# Designing a minibinder against PilT

Target, the twitching motility protein PilT from Brevundimonas: MRLLLDTHVFIWAMGQVERLPDYVSDAIGDPDNEVWLSAASIYEIEYKRERDPLLRRLPGDLIPAADALPAEWLPINPRHALTAARLDRVHKDPWDRLIAAQAMVEGLIVVSVDPAMKAFGMETLW

Starting binder, 63 residues: QEWRYPIFELKKLVNKLFDEMKNQAKAELGESIEAKEVIEYLEKMQDKALELVAELAEKLKNQ

Predicted structure:
């Protein structure tokens, strides 16, 4: 599978992996899968960190902390941004829109419990 | 990088074992102050175990 983690799954994989269903954590740990981390998730975490006690417990530098995950960074490019801006406006979260757009453009399965991801018509794992 | 896979599995094992220990403490002691103290101690020990996993990961990364 070619997987893109949403921000919640990324957070749990870094420090609270027991909160993931076993089939999700097994898929992240499977060497036959491609696992991607969105650069949008870094922005979302850092933007929200001072107001969210759960995010304050995360490492101060997320980039080295994520290096131990069996995953690679997916940068945001202009096609991702354009696609995200043109998504249906019923889903207002800009970081989820970027993650959804990246999955559409790159042909990735989104790992997310959020029903908004299914509502975009994307393939999801959860 | 193949070292990340066994590190991720070790992290899953550490978290599973401490979760089981915290659940057992709740089962034996209920929602008492004593249960909260045991759970806080277990969380500190879990943090230390995850720090050791991170140190191992750093050593493997630099090979």
């Amino acid at each position: 599978m070619r997987l893109l983690l949403d921000t919640h799954v990324f957070i749990w994989a870094m420090g609270q992996v027991e909160r993931l269903p076993d089939y999700v954590s097994d898929a992240i740990g499977d060497p036959d899968n491609e696992v991607w981390l969105s650069a949008a998730s870094i922005y979302e975490i850092e933007y929200k960190r001072e107001r969210d006690p759960l995010l304050r417990r995360l490492p101060g530098d997320l980039i080295p902390a994520a290096d131990a995950l069996p995953a690679e960074w997916l940068p945001i490019n202009p096609r991702h941004a354009l696609t995200a801006a043109r998504l249906d406006r019923v889903h207002k979260d800009p970081w989820d829109r970027l993650i959804a757009a990246q999955a559409m453009v790159e042909g990735l399965i989104v790992v997310s419990v959020d029903p908004a991801m299914k509502a975009f018509g994307m393939e999801t794992l959860w | 990088q193949e070292w990340r896979y066994p590190i991720f599995e070790l992290k899953k094992l550490v978290n599973k074992l401490f979760d089981e220990m915290k659940n057992q403490a709740k089962a034996e002691l209920g929602e008492s102050i004593e249960a909260k103290e045991v759970i806080e101690y277990l969380e500190k020990m879990q943090d230390k175990a995850l720090e050791l996993v991170a140190e191992l990961a750093e050593k493997l990364k630099n090979q």

The binder's first helix lies across a largely nonpolar patch formed by target Val17, Ile28, Gly29, Leu69 and Pro70, with accessible backbone and acidic side chains nearby. Its second helix reaches target Asp67. Below, residues belong to the binder unless marked as the target's.

Every structure and every effect comes from computed models, not from measurement.

## The two helices and the acidic rim

Ala54, on the second helix, has no steady contact with the target. How does A54I affect complex formation?

Prediction: Complex formation is favoured, and this design becomes the current lead. Ile54 rests against target Pro64 and Ala65, probably filling space that alanine leaves empty. Glu58 also meets target Pro64, and Asn15 gains a hydrogen bond to the backbone of target Gly15.

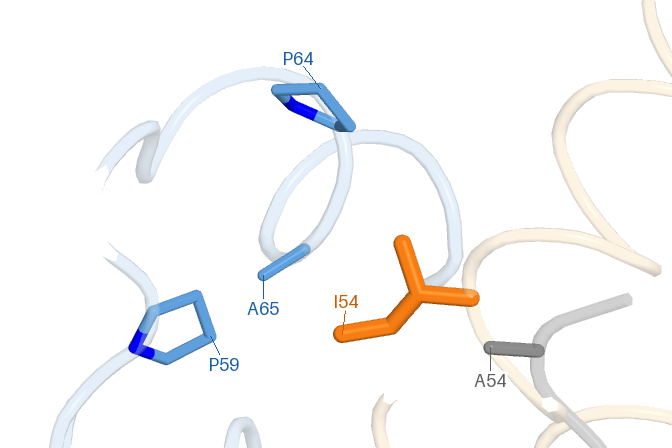
A54I beside target Pro59, Pro64 and Ala65, with the old side chain gray, the new one orange and target residues blue. Throughout, dashed lines are the polar contacts of just the one model drawn; the discussion ignores those that don't recur across predictions.

Asp19, on the first helix, lies against the similarly charged target Glu18. What does D19T do to the strength of the complex?

Prediction: Nothing notable, so the current lead stays. Thr19 only grazes target Glu18, which now hydrogen-bonds to Asn15. The charge repulsion apparently costs little.

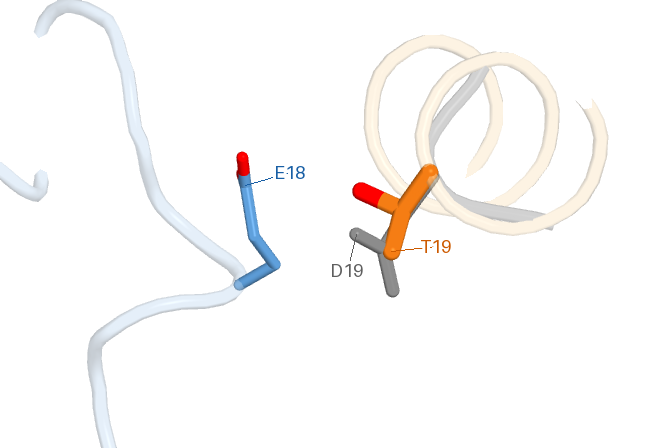
D19T beside target Glu18.

On the first helix, Arg4 lies along target Ala68 to Pro70, hydrogen-bonds to target Ala71's backbone and pairs with target Glu72. Lys11 touches target Val17 and bonds to the backbone of target Ala13 and Met14. Does binding drop with R4L/K11I?

Prediction: Yes, sharply, and the pair is discarded. The binder cannot be placed reliably. Neither new side chain can form hydrogen bonds or salt bridges, a plausible cause, though their effects cannot be separated.

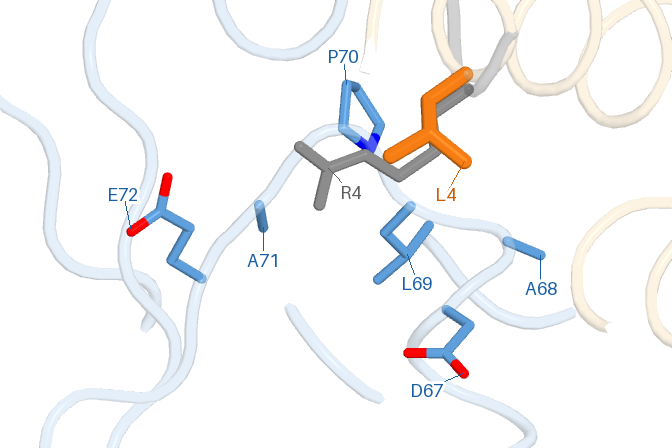
R4L beside target residues Asp67 through Glu72.

Ala57, on the second helix, just brushes target Ala68. What is the call on A57R: keep, cut or indifferent?

Prediction: Cut; modelled binding is far worse. No dependable arrangement emerges. Arginine may be too bulky here, even with an acidic target residue nearby.

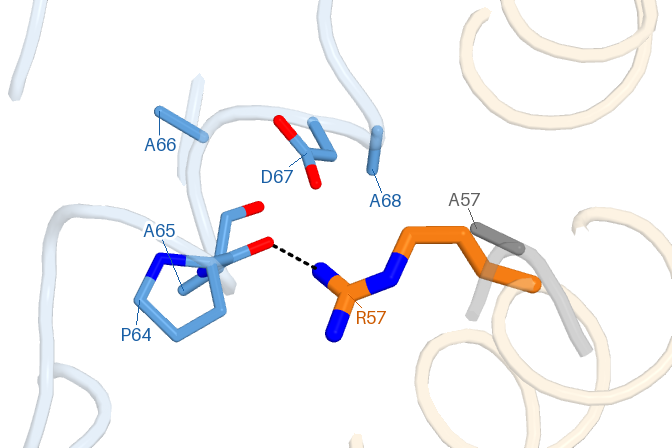
A57R beside target residues Pro64 through Ala68.

## The nonpolar patch and its surroundings

Phe8, on the first helix, covers target Val17, Ile28, Gly29, Leu69 and Pro70. Is binding up, down or flat after F8E?

Prediction: Far down, so Phe8 stays. The modelled complex becomes uncertain, probably because glutamate removes the ring and brings a charge onto a greasy surface.

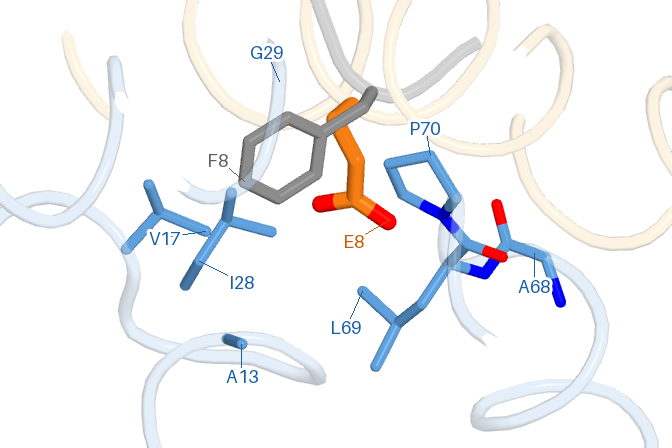
F8E, laid onto the earlier design's pose, among target Val17, Ile28, Leu69 and Pro70.

Tyr5 contacts target Gly29, Pro31 and Pro70, Lys11 bonds to target backbone, and Glu43, on the second helix, skims target Arg57. How does Y5M/K11D/E43G affect complex formation?

Prediction: It is strongly disfavoured, and the current lead stands. There is no trustworthy placement to inspect. Aspartate may sit poorly against backbone carbonyls, and losing the tyrosine ring may hurt, but neither effect is isolated.

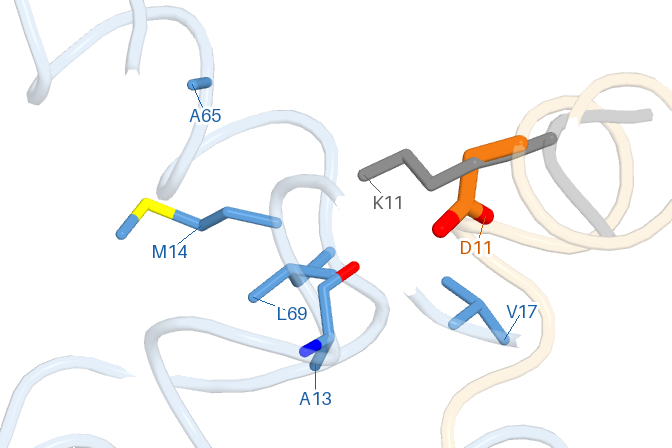
K11D, laid onto the earlier design's pose, near target Ala13, Met14 and Val17.

Asn15 bonds to target Gly15's backbone and touches target Glu18. Ala57 sits by target Ala68, and Lys61 forms a salt bridge with target Asp67. What does N15E/A57E/K61E do to the strength of the complex?

Prediction: It weakens it greatly, and the set is dropped. The binder's position is unresolved. Adding three glutamates near target Glu18 and Asp67 probably creates repulsion.

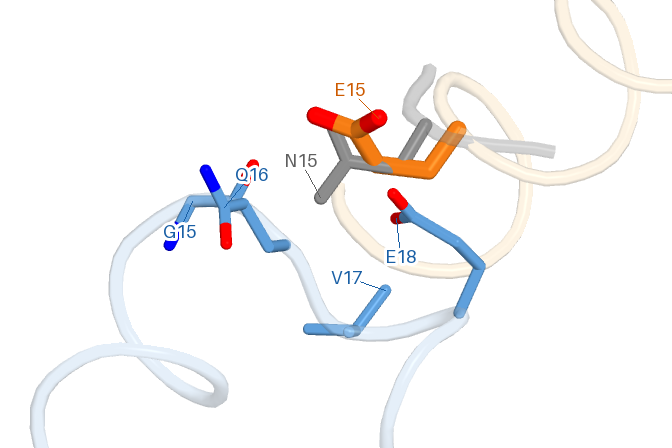
N15E beside target residues Gly15 through Glu18.

Suppose F8W replaces the phenylalanine on the nonpolar patch. Does binding drop?

Prediction: No, it is expected to rise, making this the current lead. Trp8 keeps the old contacts, adds target Ala13, Leu20 and Ser25, and hydrogen-bonds to that serine's backbone. The broader ring and its NH group seem to outweigh Lys11's lost bond to target Met14.

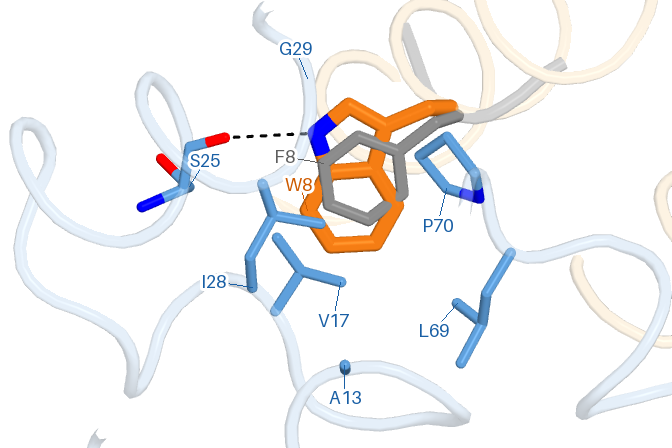
F8W among target Ala13, Val17, Ser25, Ile28, Leu69 and Pro70.

Arg4 pairs with target Glu72, Lys11 bonds to target Ala13's backbone, and Asn15 touches target Val17 and bonds to target Glu18. Is R4K/K11S/N15Q one to keep, cut or treat with indifference?

Prediction: Keep; computed binding improves greatly, and all three enter the current lead. Lys4 preserves the salt bridge, Ser11 makes little contact, and Gln15 hydrogen-bonds to the backbone of target Ala13, Gly15, Gln16 and Val17. Ile7, Lys16 and Gln46 gain contacts, while losses include Lys12's salt bridge to target Asp26. Serine may make room for the longer glutamine, though the credit belongs to the set.

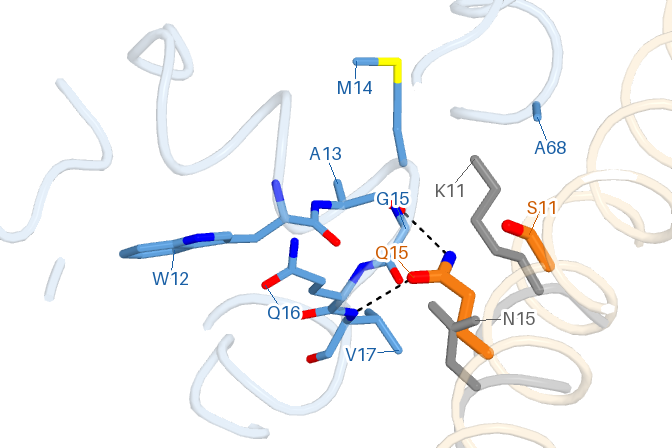
N15Q and K11S beside target Trp12 through Val17 and target Ala68.

Trp8 spans the nonpolar patch, Ser11 grazes target Ala13 and Ala68, and Gln15 holds the target backbone. Is binding up, down or flat after W8Y/S11V/Q15N?

Prediction: Far down, leaving the current lead unchanged. Tyr8 still bonds to target Ser25 but misses target Ala13 and Val17. Val11 meets target Ala68, and Asn15 bonds only to target Met14 and Gln16. A smaller ring and a shorter amide may both fit less well.

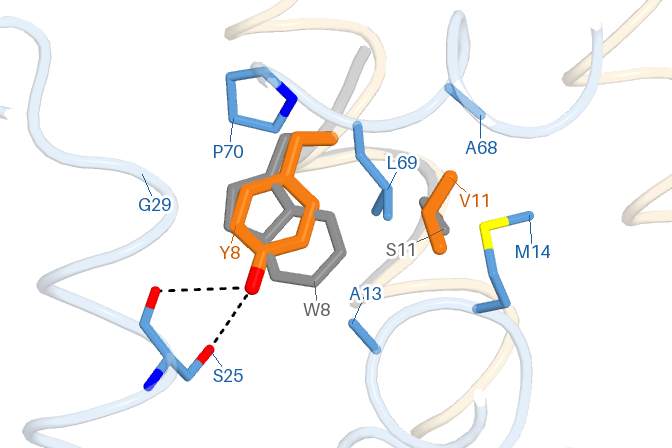
W8Y and S11V near target Ala13, Ser25, Ala68, Leu69 and Pro70.

## Around target Asp67 and the helix faces

Ile54 touches target Pro59 and Ala65, while Glu58 rests on target Pro64, close to the negative charge of target Asp67. How does I54L/E58Q affect complex formation?

Prediction: It is favoured, and the pair joins the current lead. Leu54 contacts target Ala65, Asp67 and Ala68, and Gln58 lies against target Asp67. Better shape matching, relief of repulsion or both could be responsible.

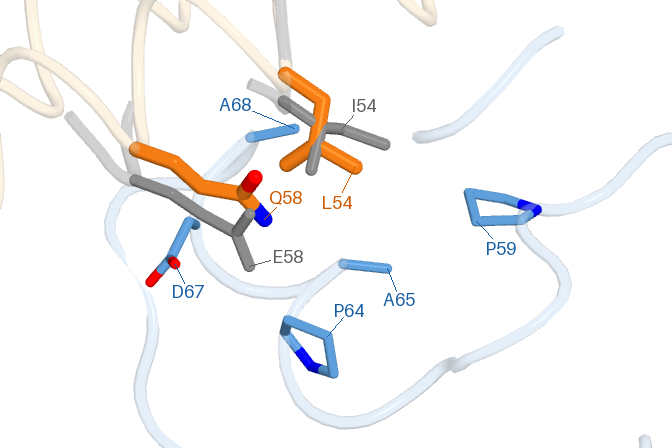
I54L and E58Q beside target Pro59, Pro64, Ala65, Asp67 and Ala68.

Glu43 and Lys61 form salt bridges with target Arg57 and Asp67, respectively. What does E43V/K61L do to the strength of the complex?

Prediction: It weakens it, so neither is kept. Both new residues touch the same partners without pairing charges, and Trp3 and Leu54 lose contact with target Asp67. The loosening around that aspartate may be the cost, though the substitutions are not separated here.

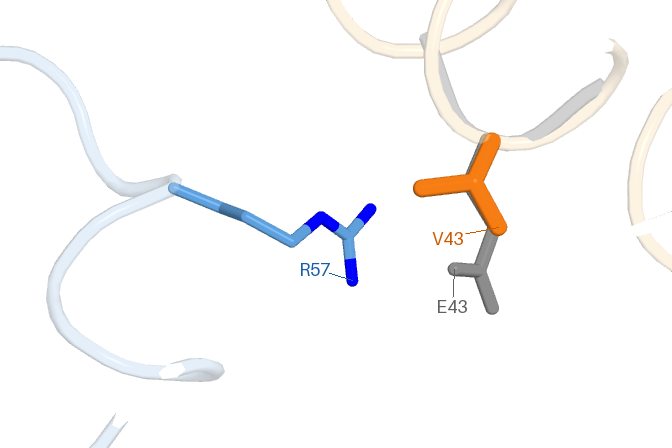
E43V beside target Arg57.

Ile7 leans on target Ala68. On the second helix, Gln46 bonds to target Gly15's backbone and Leu50 skims target Met14 and Gly15. Assuming I7Y/Q46E/L50F is introduced, does binding drop?

Prediction: Yes, steeply, and the current lead remains. No reliable complex is found. Two larger rings could crowd the interface, and glutamate lacks glutamine's hydrogen-bond donor.

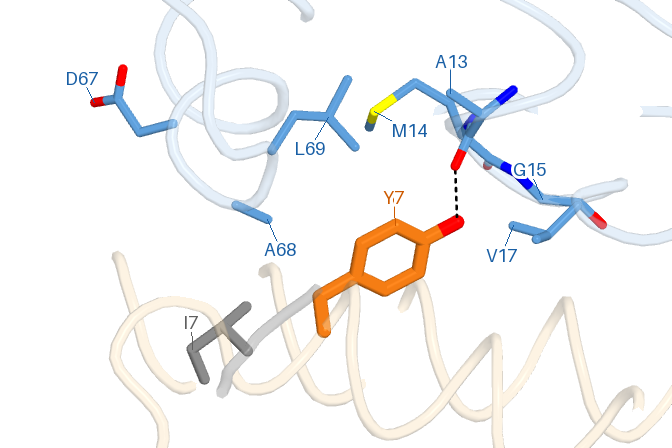
I7Y near target Ala13, Met14, Asp67, Ala68 and Leu69.

Trp8 covers the nonpolar patch and bonds to target Ser25, while Gln58 touches target Asp67. What is the call on W8M/Q58S: keep, cut or indifferent?

Prediction: Cut; modelled binding is much worse, and the binder's placement is doubtful. Methionine offers neither a broad ring nor an NH group, a likely cause, although the shorter Ser58 may contribute.

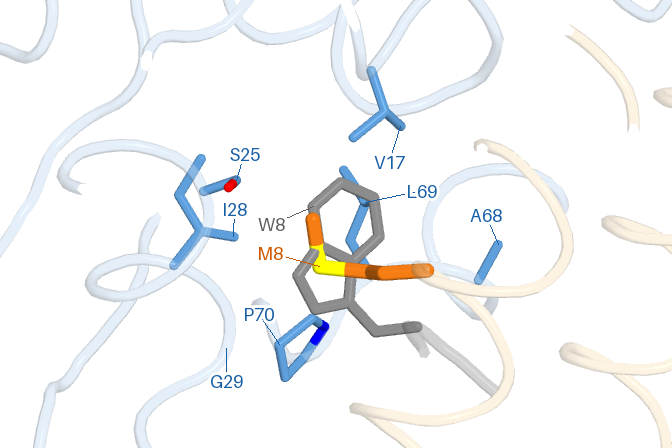
W8M among target Val17, Ser25, Ile28, Leu69 and Pro70.

Trp3, near the start of the first helix, rests against target Asp67. Is binding up, down or flat after W3K?

Prediction: Down, so Trp3 stays. Lys3 only brushes target Pro31. Tyr5 gains contact with target Leu69, but Lys4 loses its hold on target Pro70, Ala71 and Glu72, suggesting that tryptophan helps seat this end of the helix.

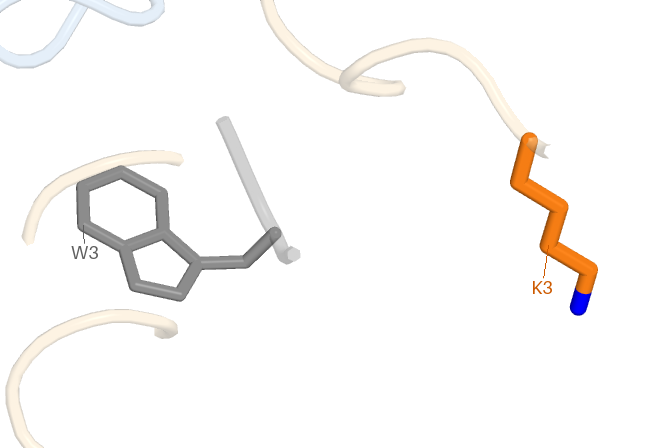
W3K, with the old binder laid onto the new pose and no target residue close enough to draw.

## Around target Arg57

Glu43 meets target Arg57 through packing, a backbone hydrogen bond and a salt bridge. How does E43M affect complex formation?

Prediction: It is essentially unaffected, and the current lead is retained. Met43 keeps only the packing, so this salt bridge seems dispensable. That hints at Lys61 as the greater loss in E43V/K61L, although valine and methionine need not behave alike.

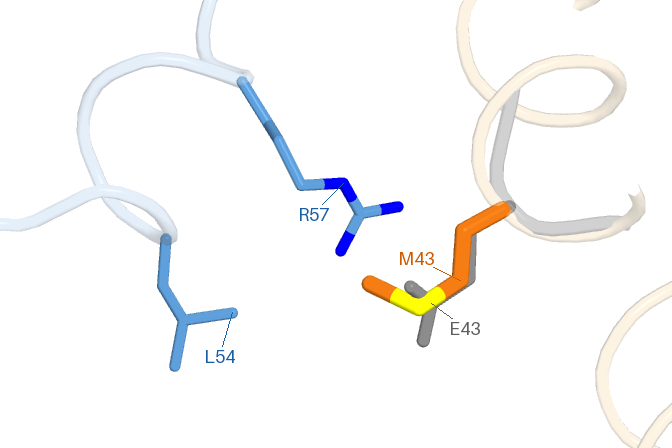
E43M beside target Leu54 and Arg57.

Asp19 lies against target Glu18, Asp47 on the second helix pairs with target Arg57, and Ala57 now touches target Asp67. What does D19V/D47W/A57Y do to the strength of the complex?

Prediction: It weakens it, and the design is set aside. Val19 still meets target Glu18, Trp47 spreads over target Met14, Gly15 and Arg57 to Pro59, and Tyr57 touches target Asp67 and Ala68. Lys4 and Glu40 gain polar contacts, while Trp3, Ile7 and Leu54 lose packing. These mixed changes do not clearly explain the decline.

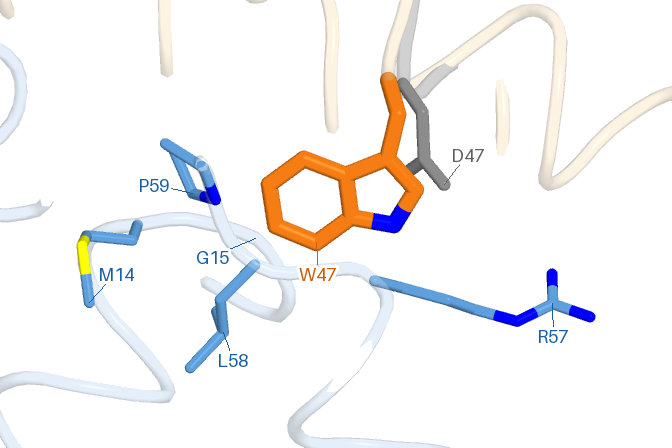
D47W among target Met14, Gly15, Arg57, Leu58 and Pro59.

Suppose D47P replaces the aspartate paired with target Arg57. Does binding drop?

Prediction: Yes, it is expected to drop, and Asp47 stays. Pro47 touches target Arg57 without a salt bridge, and Glu43 loses its own bridge too. Lys22 now lies near that arginine's like charge. Poorer charge pairing and proline's tendency to distort helices may both matter.

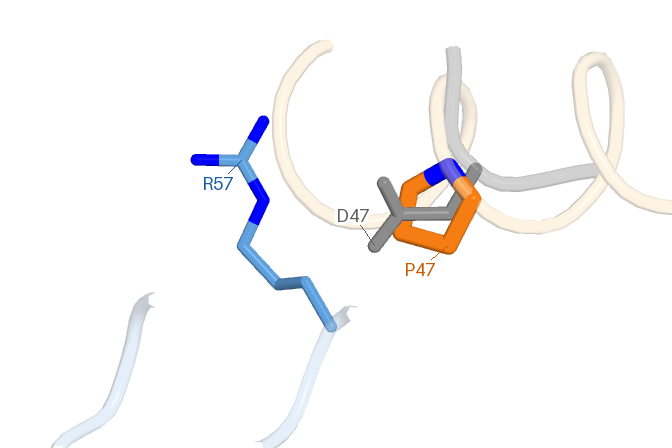
D47P beside target Arg57.

## The whole interface

The best design carries R4K/F8W/K11S/N15Q/A54L/E58Q. It is predicted to bind far better than the starting binder, with a confidently modelled interface.

Its sequence: QEWKYPIWELSKLVQKLFDEMKNQAKAELGESIEAKEVIEYLEKMQDKALELVLELAQKLKNQ

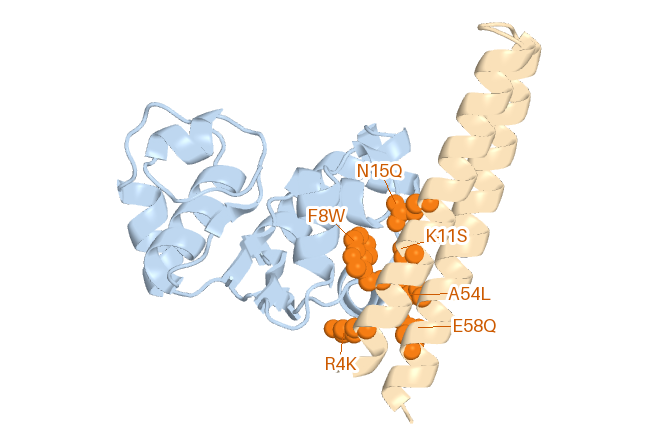
The final complex, with the target pale blue, the binder pale orange and side chains that differ from the start as orange spheres.

On the first helix, the predictions favour tryptophan at position 8, covering the nonpolar patch and bonding to target Ser25's backbone. They also favour tryptophan at 3 and a positive residue at 4 facing target Glu72. Glutamine at 15 bonds to the target backbone between Ala13 and Val17, though its benefit is seen only together with Lys4 and the small Ser11.

On the second helix, they favour leucine at 54 with neutral glutamine at 58, a small residue at 57, aspartate at 47 facing target Arg57, and probably lysine at 61 facing target Asp67. Positions 19 and 43 appear more tolerant, accepting threonine and methionine respectively.

The predictions argue against a charged or smaller residue at 8, bulk at 57, proline at 47 and added acids near the target's acidic rim. Extra nonpolar contact seems most useful where it preserves the packing and polar pairings already in place.